The target was a glutathione peroxidase from Bdellovibrionota, possibly a single domain of the full protein. Its site, approached here by a nanobody (VHH), consisted mainly of two loops and a neighbouring helical patch with exposed aromatic side chains.

Target sequence: MKYFLTLLLLSFNLHANSFFDGIELKSARGKDLKISKGPVLVVNIATRCGYTPQLDELEKLSQTYAKKGLTVIGIPSNDFGGQTPESDEDVAKFCKLNYGVSFPITKKTIVSGSEKVELYKKLIKSSKETQDIQWNFEKFLISSDGSVVQRFSSTIKPESKEIKAAIDKLLP

Starting nanobody: EVQLQASGGGLVQAGGSLRLSCAASRSISNALFSGWYRQAPGKQRELVASISRDGTTYYPDSVKGRFAISRDNAENTVYLQMNSLKPEDTAVYYCNTLYKKPGQFWGQGTQVTVSS

A model of the two together, with the target as the first chain:
Amino acid sequence: MKYFLTLLLLSFNLHANSFFDGIELKSARGKDLKISKGPVLVVNIATRCGYTPQLDELEKLSQTYAKKGLTVIGIPSNDFGGQTPESDEDVAKFCKLNYGVSFPITKKTIVSGSEKVELYKKLIKSSKETQDIQWNFEKFLISSDGSVVQRFSSTIKPESKEIKAAIDKLLP
Amino acid sequence: EVQLQASGGGLVQAGGSLRLSCAASRSISNALFSGWYRQAPGKQRELVASISRDGTTYYPDSVKGRFAISRDNAENTVYLQMNSLKPEDTAVYYCNTLYKKPGQFWGQGTQVTVSS
């Protein structure tokens, strides 16, 4: 009587911030991104938008709060007017070369409409404002335990008092 | 402030050509991108051509091979050559520049109408 217990290793998308459990996040080069413990600022970004200079402020925000546990994530999307037409790698290169971005940039993702990815379904459902993504550079701030999601419109600058105060409330 | 003056639109029969011009009041040699967008009634404004600082061009599949963007840095002018025009190319066309600072600027639109 031989039982071979085949341990089926299921690929789990586990993260230290539990909001992202079961969420697939891949870098511009297709490698798995693991979200660290701490609050997360998720921003849908573009390369050819009037708000694209916000990448400079996002980098400054990331530098200010990284040691306190904040993770900034840029999610490129071509959903709004075709304003991010490059390949995934060229989007990341654009952000690095022109804005000095050091925070993670994912693969391009659908963030609006019926084909939006699970991350954006969850972000919208978990926020107080349940309308679809309206434009480039909308921001979602997620608490360390994943229980609180705050949404900021495209016009709210990353280094605004509003966003900084919200981050400060989520940090020890 | 950067002012962009778009011109060259008009009425053309299907299969025809038009050349759009966009004159800038500021040097375009340092723009991250210069480009052309179009907007048909009830539709979102969409990119149809861009040219980066290093001269790399980009086109969506809907116009690739028919449209050509170019620029003349000495004249501070961006051009869009539109060939083999189709009725679905009918739109208001907008030129655009993006600088790292102070950001993005738009021209006023020029109407392109392609008759069948």

However plausible, all structures and binding effects below were computed, not measured. Numbering runs sequentially along each chain, without an antibody scheme. Each step mutated the template, meaning the best nanobody so far.

## Step 1: Y58N/K100R

Binder Y58 in CDR2 lay against target P85, while K100 in CDR3 touched target Y99 and hydrogen-bonded to the N98 backbone. The variant ranked worse. Both new residues kept those contacts, and R100 added a salt bridge to target D56. However, binder F33 lost target T47 and F94, which may have outweighed that gain.

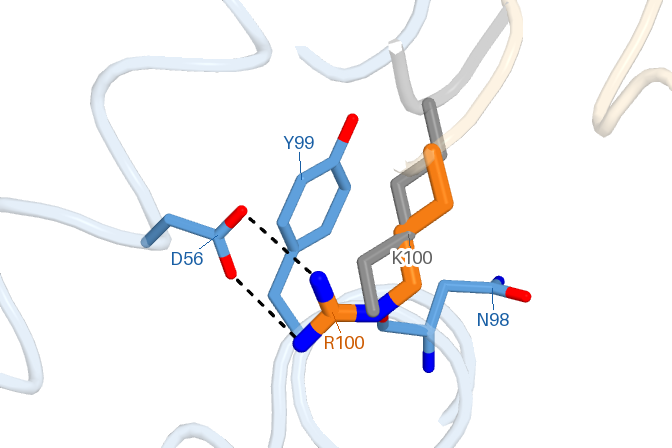
K100R with target D56, N98 and Y99, showing the old side chain in gray, the new in orange and target residues in blue. These views use one predicted model apiece and draw its polar contacts as dashes; the text goes by what most predictions agree on, which may be fewer bonds.

## Step 2: F33D/K100S

Binder F33 in CDR1 rested on target T47, R48 and F94, and K100 reached target N98 and Y99. The modelled interaction became far weaker, with no reliable pose. Two short polar side chains probably could not replace the lost packing.

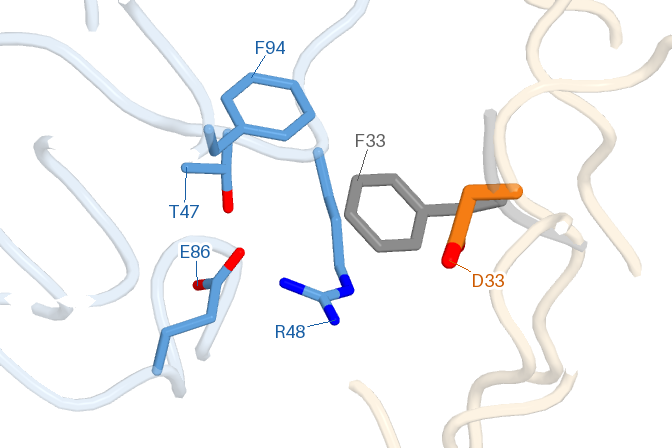
F33D overlaid on the template's pose, with target T47, R48, E86 and F94.

## Step 3: S50R/Y58F

In CDR2, binder S50 hydrogen-bonded to target R48, and Y58 covered target P85. This pair ranked far worse and could not be placed confidently. An arginine facing R48 could bring both crowding and charge repulsion, though its effect was not isolated.

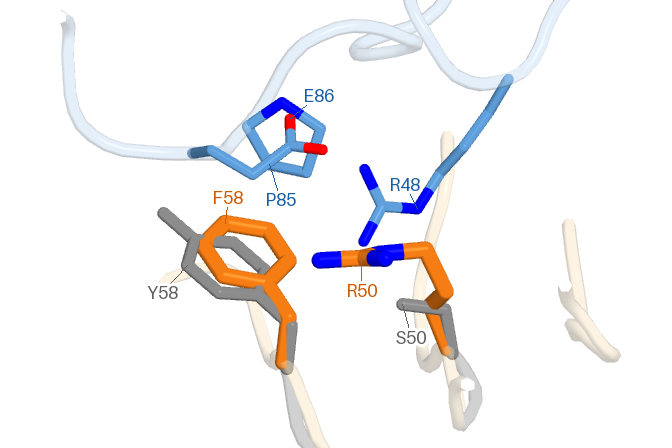
S50R/Y58F overlaid on the template's pose, with target R48, P85 and E86.

## Step 4: S50W/L98W

Binder S50 and the CDR3 residue L98 both touched target R48. With tryptophan at each position, the design ranked far worse. No dependable pose emerged, perhaps because two bulky rings left the arginine too little room.

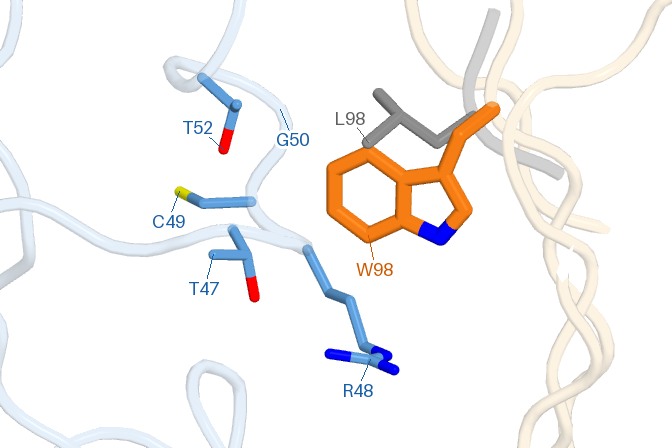
L98W overlaid on the template's pose, with target T47 to G50 and T52.

## Step 5: S50P/Y58E

These mutations replaced the binder's serine at target R48 and its tyrosine at target P85. A much weaker modelled interaction followed, with uncertain placement. Proline lacks serine's hydroxyl and may distort the strand, while glutamate is probably a poor substitute for a ring against P85.

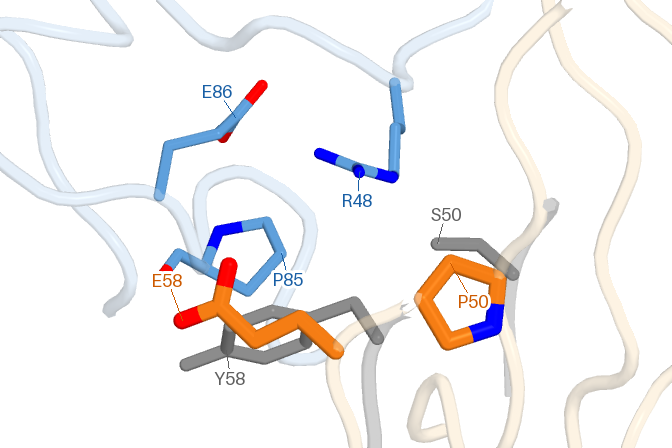
S50P/Y58E overlaid on the template's pose, with target R48, P85 and E86.

## Step 6: K100M/Q104L

Both CDR3 residues hydrogen-bonded to the target backbone, binder K100 at N98 and binder Q104 at R48 and G50. The variant ranked far worse and lacked a convincing pose. Neither nonpolar replacement can donate such bonds, which may explain the drop.

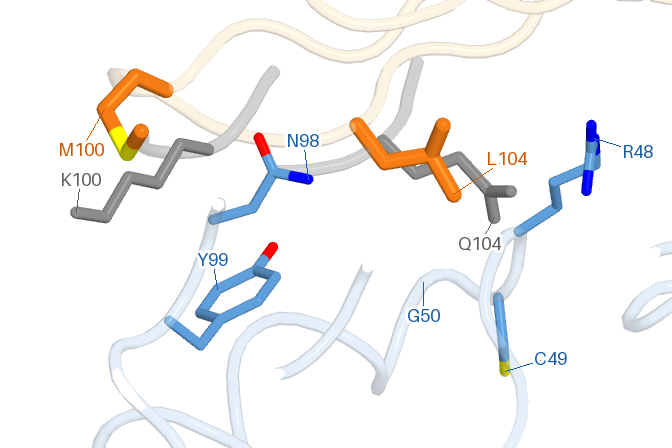
K100M/Q104L overlaid on the template's pose, with target R48 to G50, N98 and Y99.

## Step 7: F33R/R53K

Binder F33 contacted target T47, R48 and F94, whereas R53 in CDR2 only grazed target N98. The modelled interaction weakened sharply, leaving no trustworthy pose. Trading a ring for a positive charge beside target R48 seems the likelier cause.

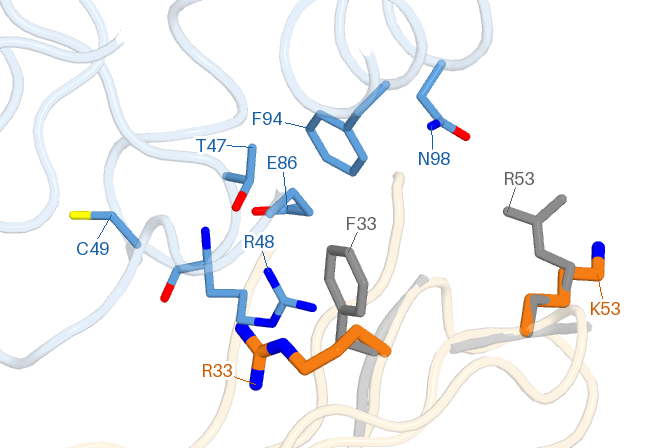
F33R/R53K overlaid on the template's pose, with target residues including R48, F94 and N98.

## Step 8: L32M/F33Y

In CDR1, binder L32 sat on target F94, N98 and Y99, while its neighbour F33 linked target F94 to the R48 loop. Although chemically mild, the pair ranked far worse. Without a reliable pose, contacts could not show which mutation was responsible.

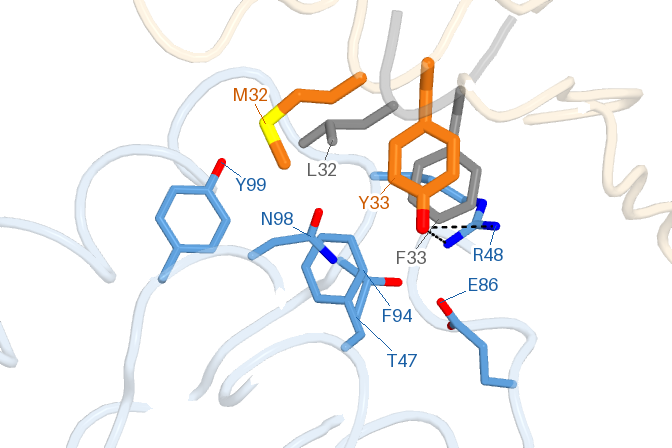
L32M/F33Y with target T47, R48, E86, F94, N98 and Y99.

## Step 9: L32E/F33L

The same binder residues, which together covered the target's aromatic patch and R48, became glutamate and leucine. The modelled interaction was far weaker and its geometry unresolved. A charge against target F94 and Y99 may have been costly, as may the loss of the binder's ring.

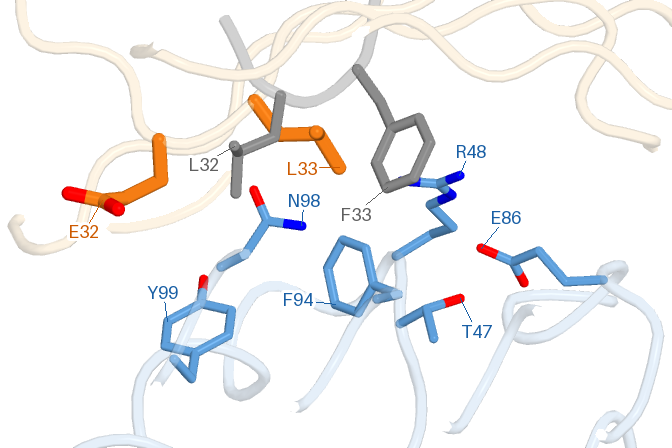
L32E/F33L with target T47, R48, E86, F94, N98 and Y99.

## Step 10: L98K/K100R

Binder L98 leaned on target R48, and K100 met target N98 and Y99. The design ranked far worse, with no credible placement. Since K100R had been compatible with a pose in step 1, repulsion between the new lysine and target R48 is a reasonable suspect.

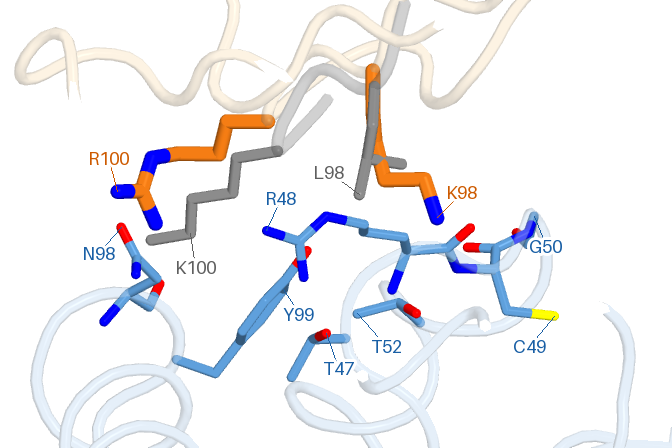
L98K/K100R overlaid on the template's pose, with target residues including R48, N98 and Y99.

## Step 11: L98G/Q104W

Binder L98 touched target R48, and Q104 hydrogen-bonded to the backbone of that target loop. The variant ranked better and became the template. G98 made no lasting contact, but W104 spread across target R48, C49, G50, T52 and P53 and hydrogen-bonded to target Y99. The framework gained hydrogen bonds to target Q83 and Q134, while CDR1 lost contact with target T47 and F94. Glycine may have made room for the broad ring, but neither mutation was tested alone.

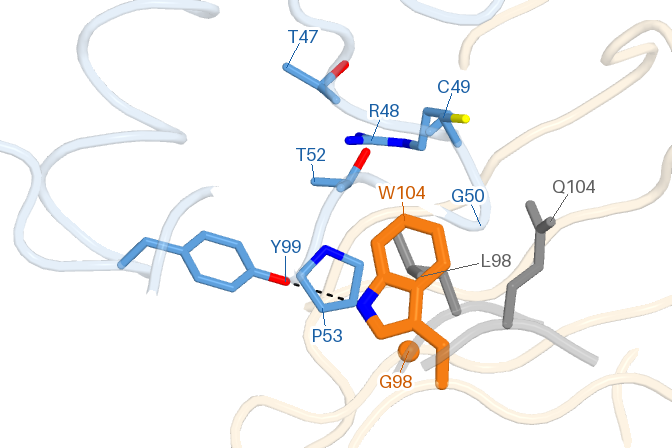
L98G/Q104W with target T47 to G50, T52, P53 and Y99.

## Step 12: F33P/W104I

Binder F33 now touched only target R48, while W104 covered that loop and bonded to target Y99. Replacing both weakened the modelled interaction greatly, and the pose became uncertain. Removing two rings probably stripped packing from around R48, and proline may also have bent CDR1.

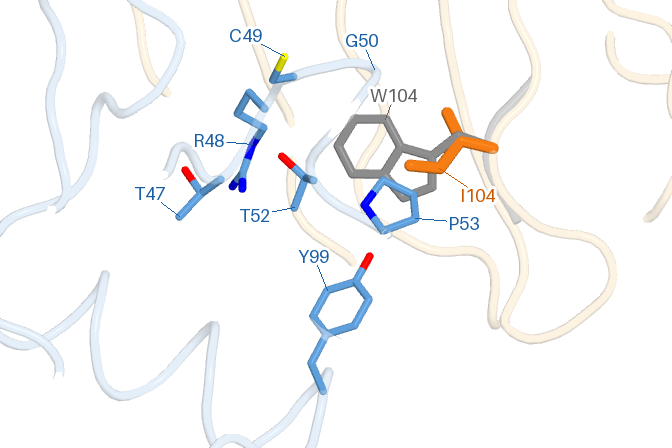
W104I overlaid on the template's pose, with target T47 to G50, T52, P53 and Y99.

## Step 13: K100T/W104S

Binder K100 merely brushed target L97 and N98 in this template, whereas W104 lay along the target's R48 loop. The result ranked far worse and had no reliable pose. Serine was probably too small to cover the loop, although K100T may have contributed.

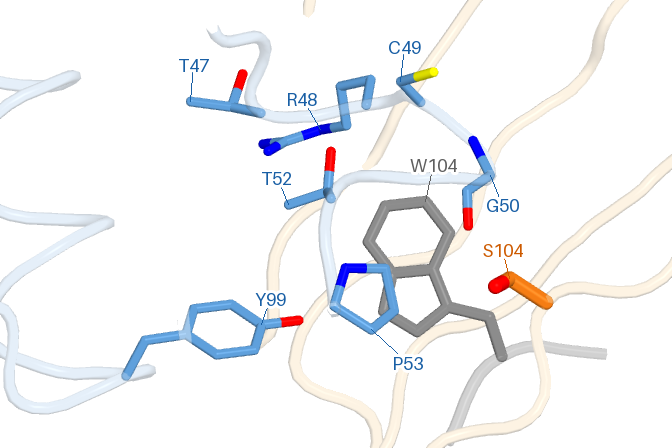
W104S overlaid on the template's pose, with target T47 to G50, T52, P53 and Y99.

## Step 14: F33L/K100R

Binder F33 rested against target R48, with K100 lightly touching target L97 and N98. The modelled interaction got much weaker, and placement was doubtful. Leucine lacks the flat aromatic face that suits an arginine, a possible cause that could not be separated from K100R.

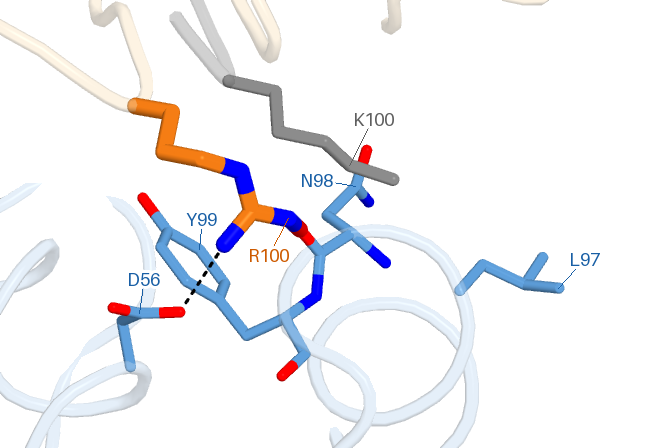
K100R with target D56, L97, N98 and Y99.

## Step 15: F33Y/T57A

Binder F33 contacted target R48, while T57 in CDR2 had no consistent target partner. This design ranked better, and both mutations were carried forward. Y33 touched target R48 and F94, binder L32 regained F94, and binder Y58 hydrogen-bonded to target D90. Framework Y37 and Q44 each lost a hydrogen bond.

Renewed packing on the helix plausibly drove the gain, though an indirect effect of T57A is possible. F33Y had also appeared in step 8, so that loss probably reflected L32M or the earlier template.

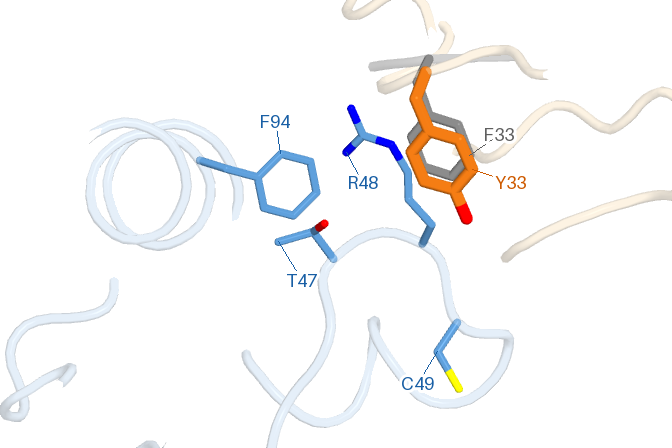
F33Y with target T47, R48, C49 and F94.

## Step 16: S50H/G103L

Binder S50 hydrogen-bonded to target R48, and G103 in CDR3 skimmed target P53. The ranking was far worse, with no dependable pose. Histidine may have crowded R48, and leucine may have restricted a CDR3 shape that glycine allowed.

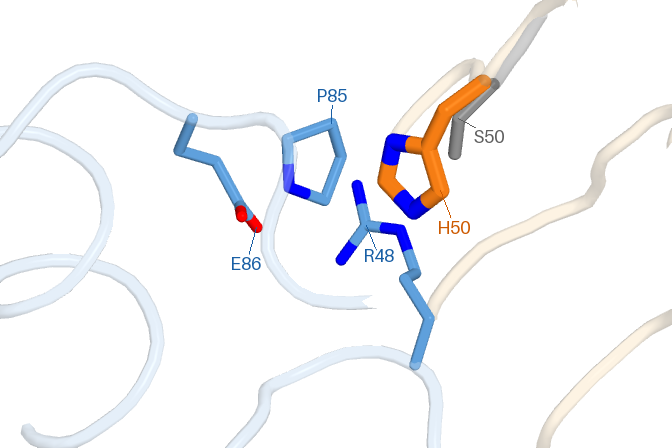
S50H overlaid on the template's pose, with target R48, P85 and E86.

## Step 17: T56S/W104M

Binder T56 in CDR2 made no persistent contact, while W104 by now lay against target R48, C49, G50 and Q83. The modelled interaction got stronger, making this the template. S56 likewise had no regular partner, and M104 touched only target C49 and G50, but binder K100 recovered its hydrogen bond to the target N98 backbone. Flexible methionine may have let CDR3 settle while still covering the loop, though the contacts explain the gain only partly.

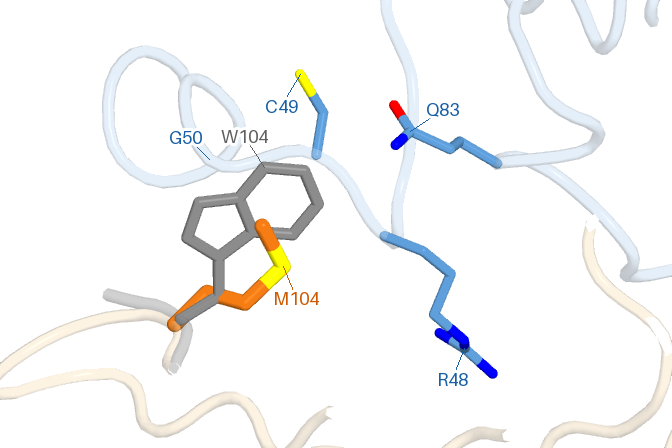
W104M with target R48, C49, G50 and Q83.

## Step 18: Y33F/Y58F

Binder Y33 touched target R48 and F94, and Y58 lay on target P85 and E86 while hydrogen-bonding to D90. Without the two hydroxyls, the design ranked worse. Both rings kept their packing partners, so the lost D90 bond is the likeliest reason, although Y33F may share in it.

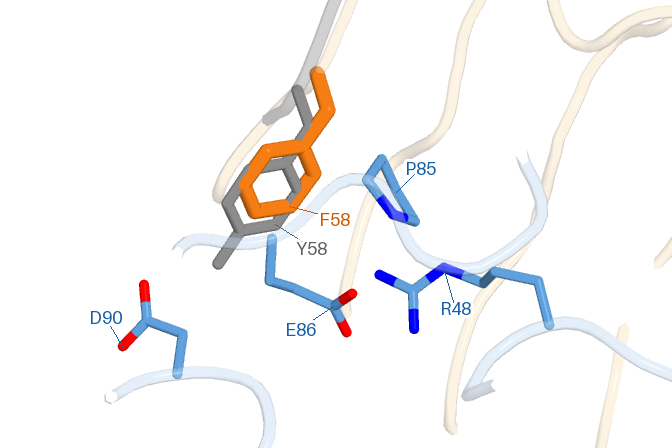
Y58F with target R48, P85, E86 and D90.

## The final design

The best design came from step 17 and carried F33Y/T56S/T57A/L98G/Q104M relative to the start. It ranked far better than the starting nanobody, and its interface was predicted with confidence.

Final sequence: EVQLQASGGGLVQAGGSLRLSCAASRSISNALYSGWYRQAPGKQRELVASISRDGSAYYPDSVKGRFAISRDNAENTVYLQMNSLKPEDTAVYYCNTGYKKPGMFWGQGTQVTVSS

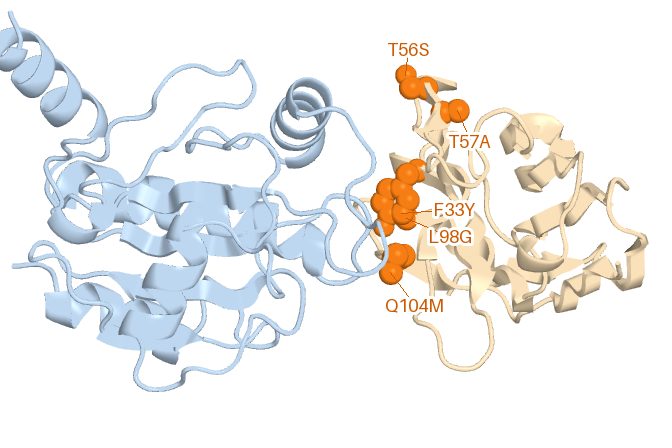
The final complex, with the target pale blue, the binder pale orange and side chains that differ from the start as orange spheres.

## What the predictions favored

Around target R48, the predictions favored an aromatic ring at binder position 33, with tyrosine in the best design, and small hydrogen-bonding serines at 50 and 52. On the target helix, they favored binder L32 against F94 and Y99, and binder K100 reaching the N98 backbone. Binder Y58 offered both a ring for target P85 and a hydroxyl for target D90. With glycine at binder 98, methionine or tryptophan at 104 suited target C49 and G50. Framework Y37 and L47, never mutated, held the target loop from G81 to P85.

The predictions argued against positive charge or extra bulk at binder 50 and 98, a non-aromatic residue at 33, and leucine, isoleucine or serine at 104. Every variant replacing binder L32, S50 or K100 also ranked worse. Because all mutations came in pairs, these preferences for single positions remain inferences.